# Mutations in a minibinder modeled against a Rhodococcus XRE regulator

The target is an XRE family transcriptional regulator from Rhodococcus hoagii, possibly one domain of the full protein.

Target sequence: MAYAIRLRRDELEHHMAAAGMTQQKDLAAAMHMSEPAISRALNHGRFGEGFIAGLLGAFPSLAFEDFFEIVAEERRYTVRQAAQRLGAPEAWYTEQLIAGVLPGRMIRSQWWLTERDIAACVDRLANSSRS

The starting design is a 91-residue helical minibinder: MTIAEKLIEFLEEVKKEYKEKIDKGDKDQLRVLVVIDKLIDFLKENGDKLSLVELHYFIQGLAEENPENDYVDFLFQQFYKEIPKVVKESQ

Modelled complex:
């Protein structure tokens, strides 16, 4: 089992609001980082040492544990892997993801799925088969 | 408006914002404008026959042409967040 550092987004948003930072560009300015780098961290959980240090520097009264937690890293699957597991067409699955019908995440123009995402698809297919 | 027309409108607005903020000495930021234009051209060519899967494959090709470009990646994130909104509005 691998471990990862996860950003506590709700906690971050709370502290941003308390400091008058209503947009991601405000945080980017406070941390001396680009907006794309902030977006990567907030939306995809992809950040390194610079983001951690910058965040703690921008909120010097707070600690690592106020913003971050250690979690077991969740396995990710490609659309092909998920579709094969479910016996569904890959193109169909891709379309559902793009249209926002099914959950997933886009990283560097590639869709990635977790066990929870696949379970949501199973639940949707089960409900559709009843009608 | 068609899905393609709504997405073009979004990209034109994003392009305007980028032109106002762009660092002309930063090649990665300038590349964003080229990518936006390519996306608009693709959408215009497809019009009401737009396939979301083909749009996705086209974007994958653009991403491959622009490896390690955080600004282009940010554009795609904005665009992929907009697509489901536009699809829902068109139903």
């Amino acid at each position: 089992m691998a471990y990862a550092i996860r950003l506590r987004r709700d906690e971050l948003e709370h502290h941003m609001a308390a400091a008058g930072m209503t947009q991601q560009k405000d945080l980017a300015a406070a941390m001396h980082m680009s907006e794309p780098a902030i977006s990567r961290a907030l939306n995809h959980g992809r950040f390194g040492e610079g983001f951690i240090a910058g965040l703690l520097g921008a909120f010097p009264s707070l600690a690592f544990e106020d913003f971050f937690e250690i979690v077991a890293e969740e396995r990710r699957y490609t659309v092909r892997q998920a579709a094969q597991r479910l016996g569904a067409p890959e193109a169909w699955y891709t379309e559902q993801l793009i249209a926002g019908v099914l959950p997933g995440r886009m990283i560097r123009s590639q869709w990635w799925l977790t066990e929870r995402d696949i379970a949501a698809c199973v639940d949707r297919l089960a409900n559709s088969s009843r009608s | 408006m068609t899905i393609a027309e709504k997405l073009i409108e979004f990209l034109e607005e994003v392009k305007k914002e980028y032109k106002e903020k762009i660092d002309k000495g930063d090649k990665d930021q300038l590349r964003v404008l080229v990518v936006i234009d390519k996306l608009i051209d693709f959408l215009k060519e497809n019009g009401d026959k737009l396939s979301l899967v083909e749009l996705h494959y086209f974007i994958q090709g653009l991403a491959e042409e622009n490896p390690e470009n955080d600004y282009v990646d940010f554009l795609f994130q904005q665009f992929y967040k907009e697509i489901p909104k536009v699809v829902k509005e068109s139903q």

The target's site includes a helical surface around Pro36, Ser39 and Arg40, another running from Ala91 to Ala99, and a strand-and-loop segment from Met106 to Trp111. The binder meets it mainly with helices 3 and 4. All structures here are computed, so every effect on binding is a prediction rather than a measurement. Each design mutates the running best, initially the starting design, and is compared with it.

## Design 1: Phe74Tyr

Predicted binding after Phe74Tyr is about the same. On helix 4, tyrosine keeps the contact with target Ser39 but loses Pro36, while binder Val87 gains target Ala99. The mutation is not kept.

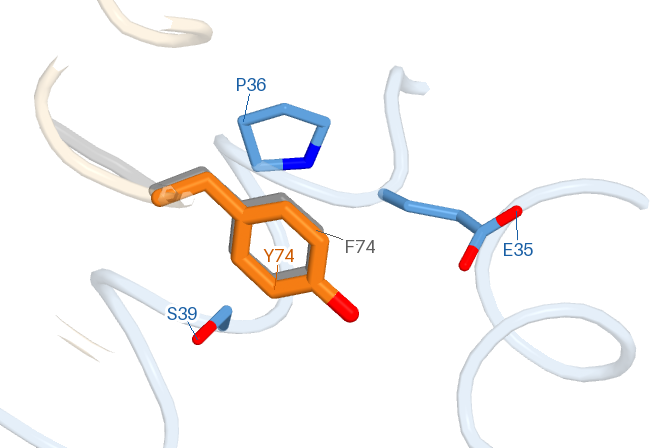
Phe74Tyr near Glu35, Pro36 and Ser39, with the old side chain gray, the new one orange and target residues blue. Dashes in these pictures mark polar contacts in a single prediction; the text counts only contacts that most of the models share.

## Design 2: Gln60Arg + Ala63Gly + Glu68Gln

In the model, Gln60Arg + Ala63Gly + Glu68Gln appears unfavorable to binding and is dropped. No reliable pose emerges. Gln60 had hydrogen-bonded to the backbone of target Ser109, and glycine may loosen helix 3, but neither effect is isolated.

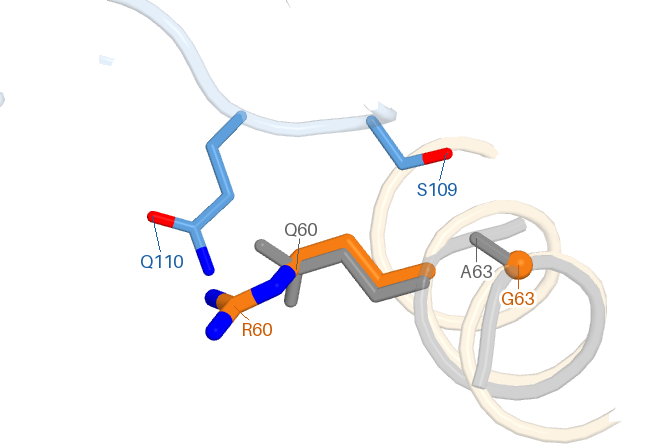
Gln60Arg and Ala63Gly near target Ser109 and Gln110.

## Design 3: Val53Ile + Ala63Glu + Val87Ile

Val53Ile + Ala63Glu + Val87Ile boosts predicted binding and becomes the running best. Ile53 extends valine's contact with target Glu95 to Ala91 and Thr94. Where alanine only grazed target Ser109, Glu63 hydrogen-bonds to it and lies against Arg108. Ile87 settles onto target Ala99, and binder Asp73 gains a salt bridge with target Arg108. Any of these may contribute.

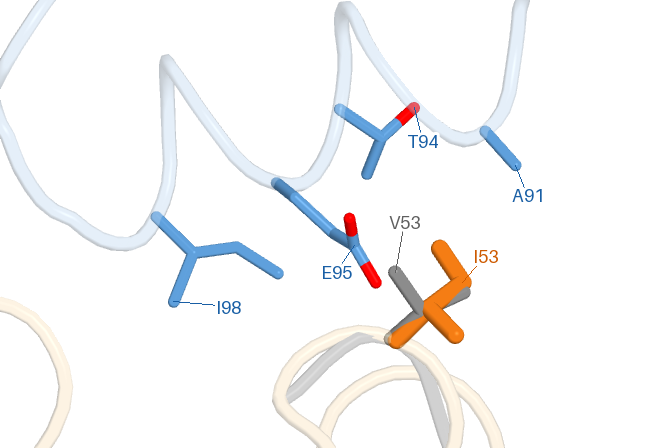
Val53Ile near target Ala91, Thr94, Glu95 and Ile98.

## Design 4: Leu52Gly

Upon Leu52Gly, the complex is predicted to form far less readily, and its geometry becomes uncertain. On helix 3, leucine covers target Ile98 and Ala99. Glycine probably forfeits this hydrophobic contact and may also destabilize the helix. Leu52 stays.

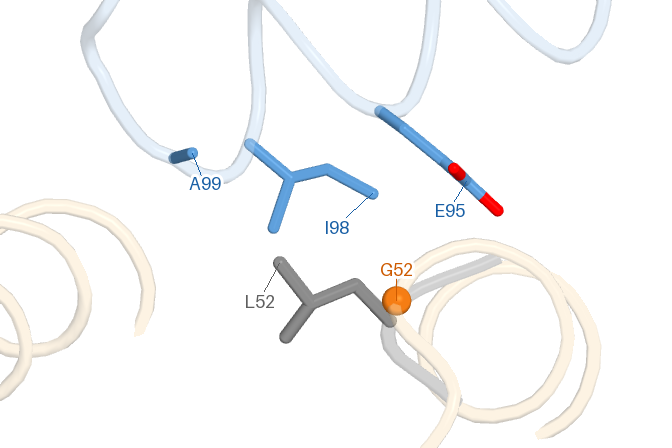
Leu52Gly near target Glu95, Ile98 and Ala99.

## Design 5: Phe74Tyr

Modeled binding after Phe74Tyr is again essentially unchanged. This time both rings rest on target Pro36 and Ser39, suggesting that the hydroxyl adds little. Phe74 remains.

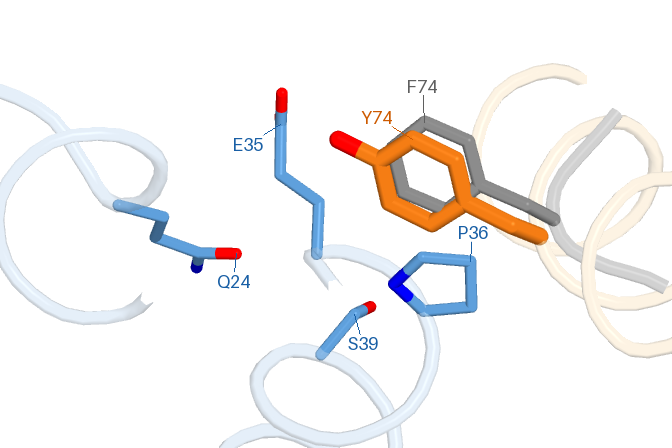
Phe74Tyr near target Glu35, Pro36 and Ser39.

## Design 6: Leu52Lys + Ile59Ser + Gln60Ile

Leu52Lys + Ile59Ser + Gln60Ile appears highly unfavorable to predicted binding and is discarded. The model cannot place the binder with confidence. Lysine brings charge to the position facing target Ile98 and Ala99, Ile60 cannot supply glutamine's hydrogen bond to target Ser109, and Ser59 shrinks a hydrophobic side chain. Their shares are unknown.

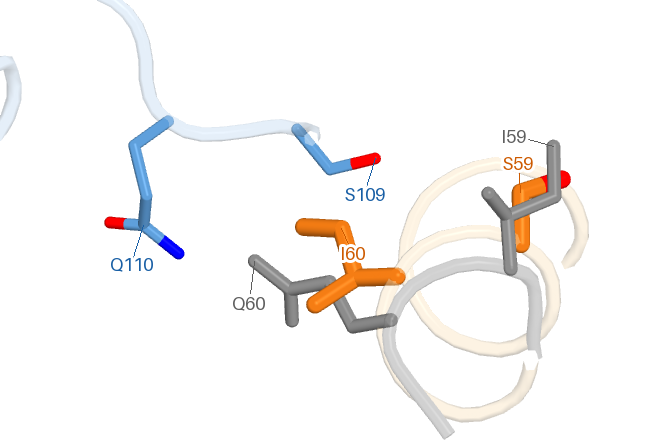
Gln60Ile and Ile59Ser, laid onto the earlier design's pose, near target Ser109 and Gln110.

## Design 7: Glu64Lys

Glu64Lys leaves predicted binding about as it was and is not adopted. Neither side chain at this helix 3 position steadily contacts the target, which may explain why charge reversal is tolerated.

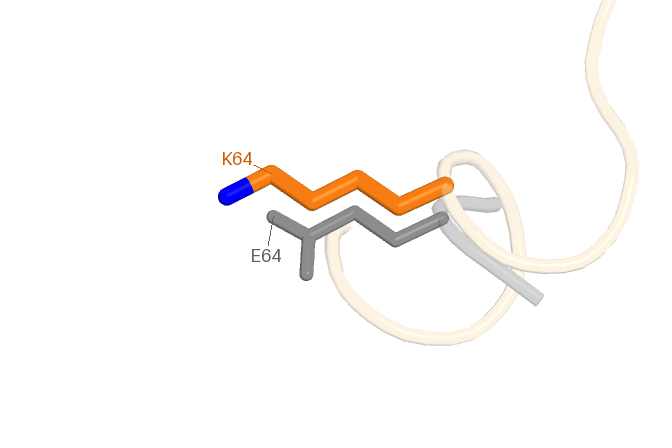
Glu64Lys, with no target residue close enough to draw.

## Design 8: Tyr18Ser

With Tyr18Ser, the modeled complex forms about as readily. This helix 1 position has no lasting target contact before or after, although binder Ile53 loses target Ala91. Tyr18 is retained.

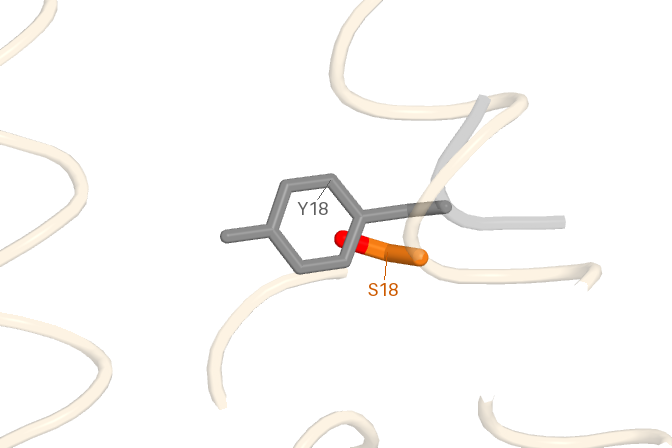
Tyr18Ser, with no target residue near enough to show.

## Design 9: Leu52Phe + Asp73Glu + Phe74Tyr

Predicted binding after Leu52Phe + Asp73Glu + Phe74Tyr is weaker, and the set is dropped. The pose is unresolved. Since Phe74Tyr alone is neutral, the likelier causes are a bulky ring against target Ile98 and Ala99, or a longer acid disturbing the salt bridge with target Arg108.

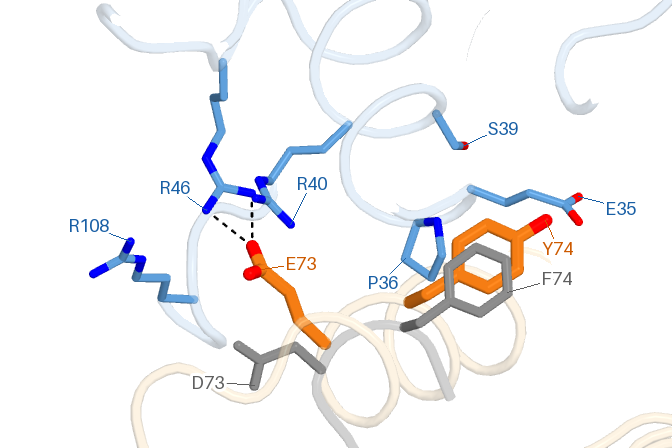
Asp73Glu and Phe74Tyr near target Pro36, Ser39, Arg40 and Arg108.

## Design 10: Leu62Ile + Glu64Lys + Tyr71Trp

Leu62Ile + Glu64Lys + Tyr71Trp appears favorable to modeled binding, and all three carry forward. Trp71 on helix 4 rests against target Pro36, which tyrosine no longer steadily reached in the running best. Positions 62 and 64 still lack steady target contacts. Stacking of the larger ring on proline is a plausible explanation, though it is not tested alone.

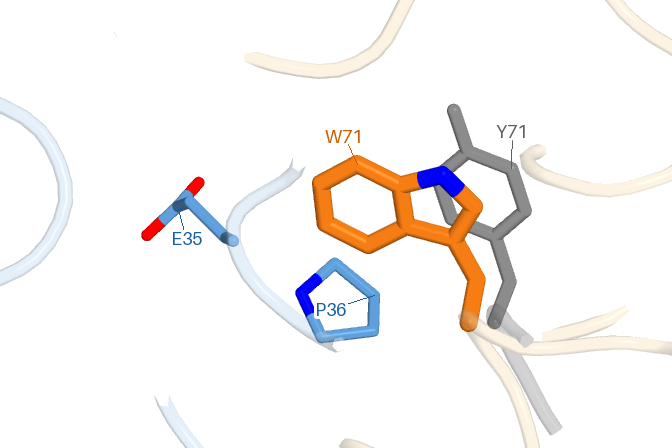
Tyr71Trp near target Glu35 and Pro36.

## Design 11: Lys21Asn + Gln60Ser + Trp71Tyr

Lys21Asn + Gln60Ser + Trp71Tyr reduces predicted binding and is set aside. Asn21 on helix 1 loses lysine's salt bridge with target Glu35, and the short Ser60 loses the hydrogen bond to target Ser109. Tyr71 still meets target Pro36, so the decline cannot simply be assigned to removing tryptophan.

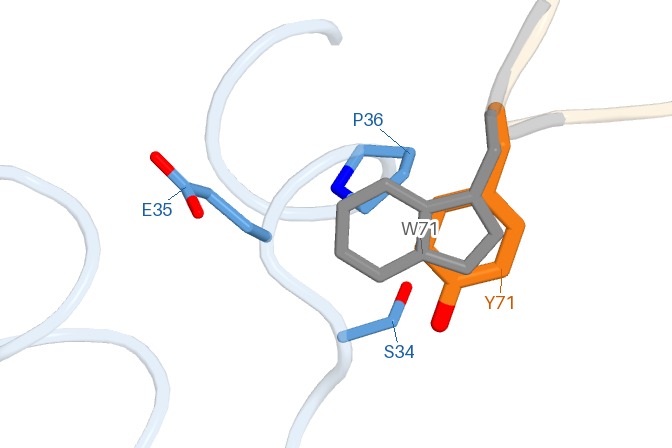
Trp71Tyr near target Ser34, Glu35 and Pro36.

## Design 12: Glu63Ala + Phe74Tyr + Gln77Phe

Upon Glu63Ala + Phe74Tyr + Gln77Phe, the complex is expected to form less readily. Ala63 gives up glutamate's hydrogen bonds with target Arg108 and Ser109, and Tyr74 loses target Glu35. Phe77 adds target Asn43 to the existing His44 contact, which apparently does not compensate. None is kept.

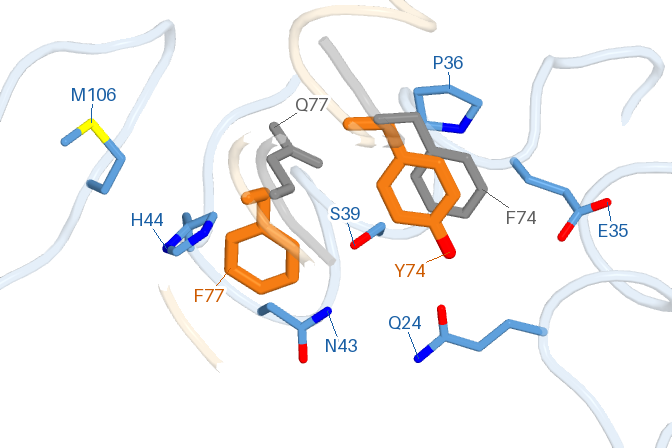
Gln77Phe and Phe74Tyr near target Pro36, Ser39, Asn43 and His44.

## Design 13: Glu63Ala

Computed binding after Glu63Ala alone is much weaker. Glutamate on helix 3 lies along the target's Arg108–Ser109 loop and hydrogen-bonds with both residues, whereas alanine merely brushes Ser109. A long acidic side chain appears to suit this polar, positively charged loop. Glu63 stays.

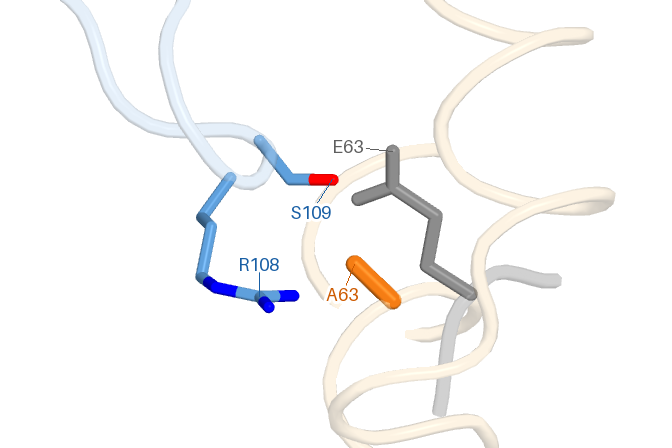
Glu63Ala near target Arg108 and Ser109.

## Design 14: Ile53Tyr

Ile53Tyr appears strongly unfavorable to predicted binding and is rejected. Both side chains touch target Ala91, Thr94 and Glu95, so the contacts do not explain the loss. The ring may fit this helix surface less well than a compact aliphatic group.

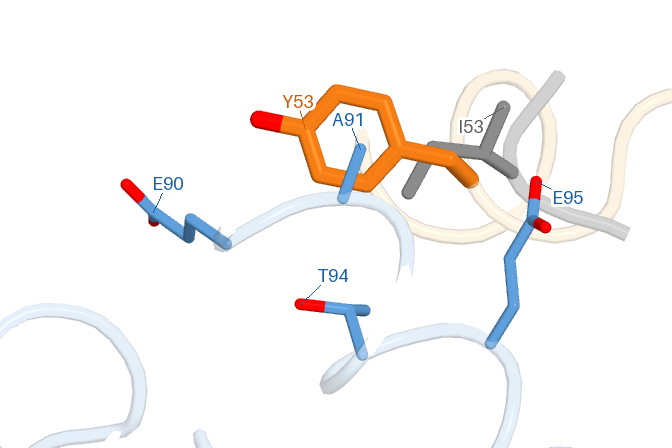
Ile53Tyr near target Ala91, Thr94 and Glu95.

## Design 15: Gln60Glu + Glu68His + Phe74Trp

Gln60Glu + Glu68His + Phe74Trp lowers modeled binding and is not retained. The hydrogen bond from position 60 moves from target Ser109 to Gln110, and His68, in a loop, loses a marginal contact with target Arg108. Trp74 keeps target Pro36 but loses Glu35 and Ser39, while binder Pro84 leaves target Gly100. No single cause can be assigned.

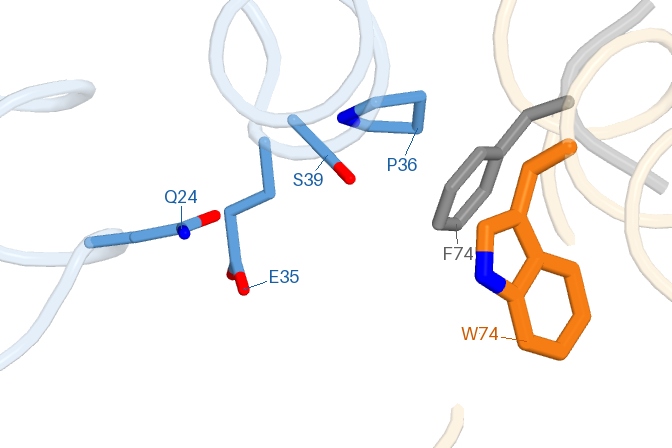
Phe74Trp near target Glu35, Pro36 and Ser39.

## Design 16: Ile83Met

With Ile83Met, the predicted complex forms less readily. Methionine on helix 4 still touches target Ile98, and binder Pro84 gains target Ala99. However, binder Leu52 loses Ala99 and binder Tyr80 loses Ile98. The branched isoleucine may support neighboring packing better, and it remains.

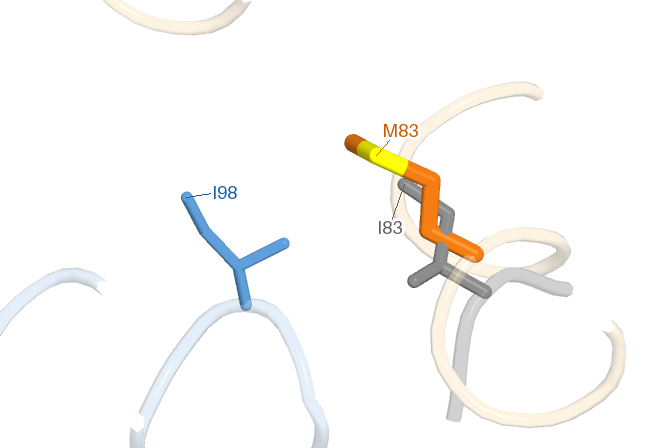
Ile83Met near target Ile98.

## Design 17: Lys81Gln

Predicted binding after Lys81Gln is stronger, giving a new running best. Lysine on helix 4 scarcely reaches target Asn43, whereas glutamine hydrogen-bonds to it, as paired amides readily do. Binder His56 and Tyr80 also gain target Trp111, and binder Pro84 gains target Ala99, so a wider adjustment may contribute. The gain comes despite binder Gln60 losing its hydrogen bond to target Ser109.

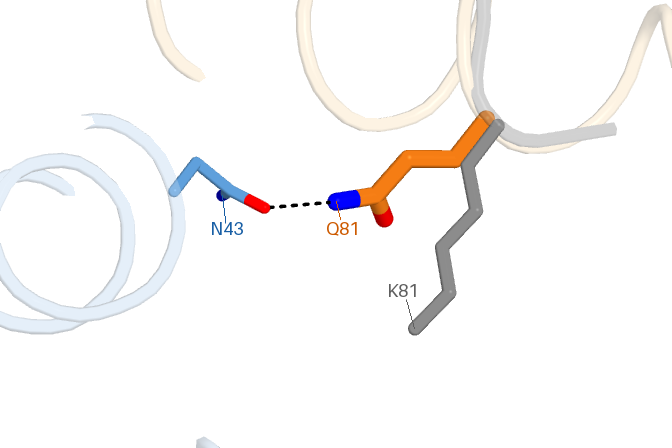
Lys81Gln near target Asn43.

## Design 18: Leu52Arg + His56Asn + Pro84Glu

In the model, Leu52Arg + His56Asn + Pro84Glu appears very unfavorable to binding and is discarded. No dependable pose is found. Charges replace Leu52 and Pro84, which together cover target Ile98, Ala99 and Gly100. Asn56 removes a ring that touches target Thr94, Ile98, Ser109 and Trp111. Together they probably spoil a largely nonpolar contact.

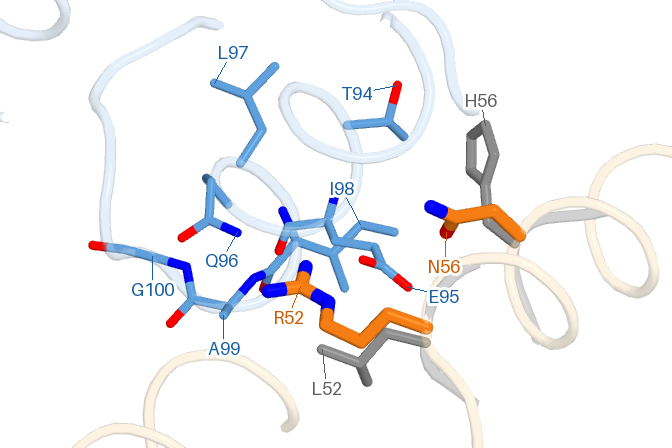
His56Asn and Leu52Arg, laid onto the earlier design's pose, near target Thr94, Ile98 and Ala99.

## Design 19: Gln60Asn + Asp70Leu + Phe74Gln

Gln60Asn + Asp70Leu + Phe74Gln sharply reduces predicted binding and is dropped. Leu70 loses aspartate's salt bridge with target Arg40 and its contact with Pro36, and Gln74 disengages from target Glu35, Pro36 and Ser39. Binder His56 also loses target Ser109 and Trp111. Position 60 is marginal before and after, so the helix 4 mutations are the likelier causes.

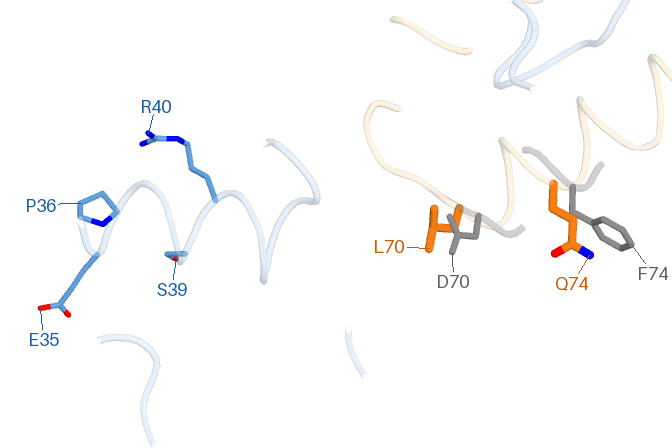
Phe74Gln and Asp70Leu near target Glu35, Pro36, Ser39 and Arg40.

## The final design

Design 17 is the best overall, with a confidently modeled interface and much stronger predicted binding than the start. It carries Val53Ile + Leu62Ile + Ala63Glu + Glu64Lys + Tyr71Trp + Lys81Gln + Val87Ile.

Final sequence: MTIAEKLIEFLEEVKKEYKEKIDKGDKDQLRVLVVIDKLIDFLKENGDKLSLIELHYFIQGIEKENPENDWVDFLFQQFYQEIPKVIKESQ

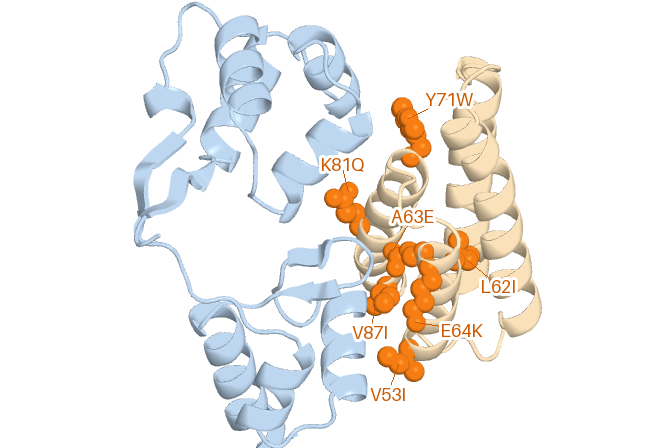
The final complex, with the target pale blue, the binder pale orange and side chains that differ from the start as orange spheres.

## What the predictions favor

Against the target helix from Ala91 to Ala99, the predictions favor aliphatic side chains at binder positions 52, 53, 83 and 87, alongside His56, Tyr80 and Pro84. Glycine at 52, tyrosine at 53 and methionine at 83 each weaken predicted binding. Charged residues at 52 also fare badly, though only tested in combinations.

At the target's Arg108–Ser109 loop, binder Glu63 has the clearest support, and alanine there is best avoided. Binder Asp70 and Asp73 pair with target Arg40 and Arg108, respectively, although neither is tested alone. Target Asn43 favors the amide of binder Gln81 over lysine.

Around target Pro36, the favored design places aromatic rings at binder positions 71 and 74. Tyrosine is tolerated at 74, while tryptophan and glutamine there lose contacts and occur only in designs with weaker predicted binding.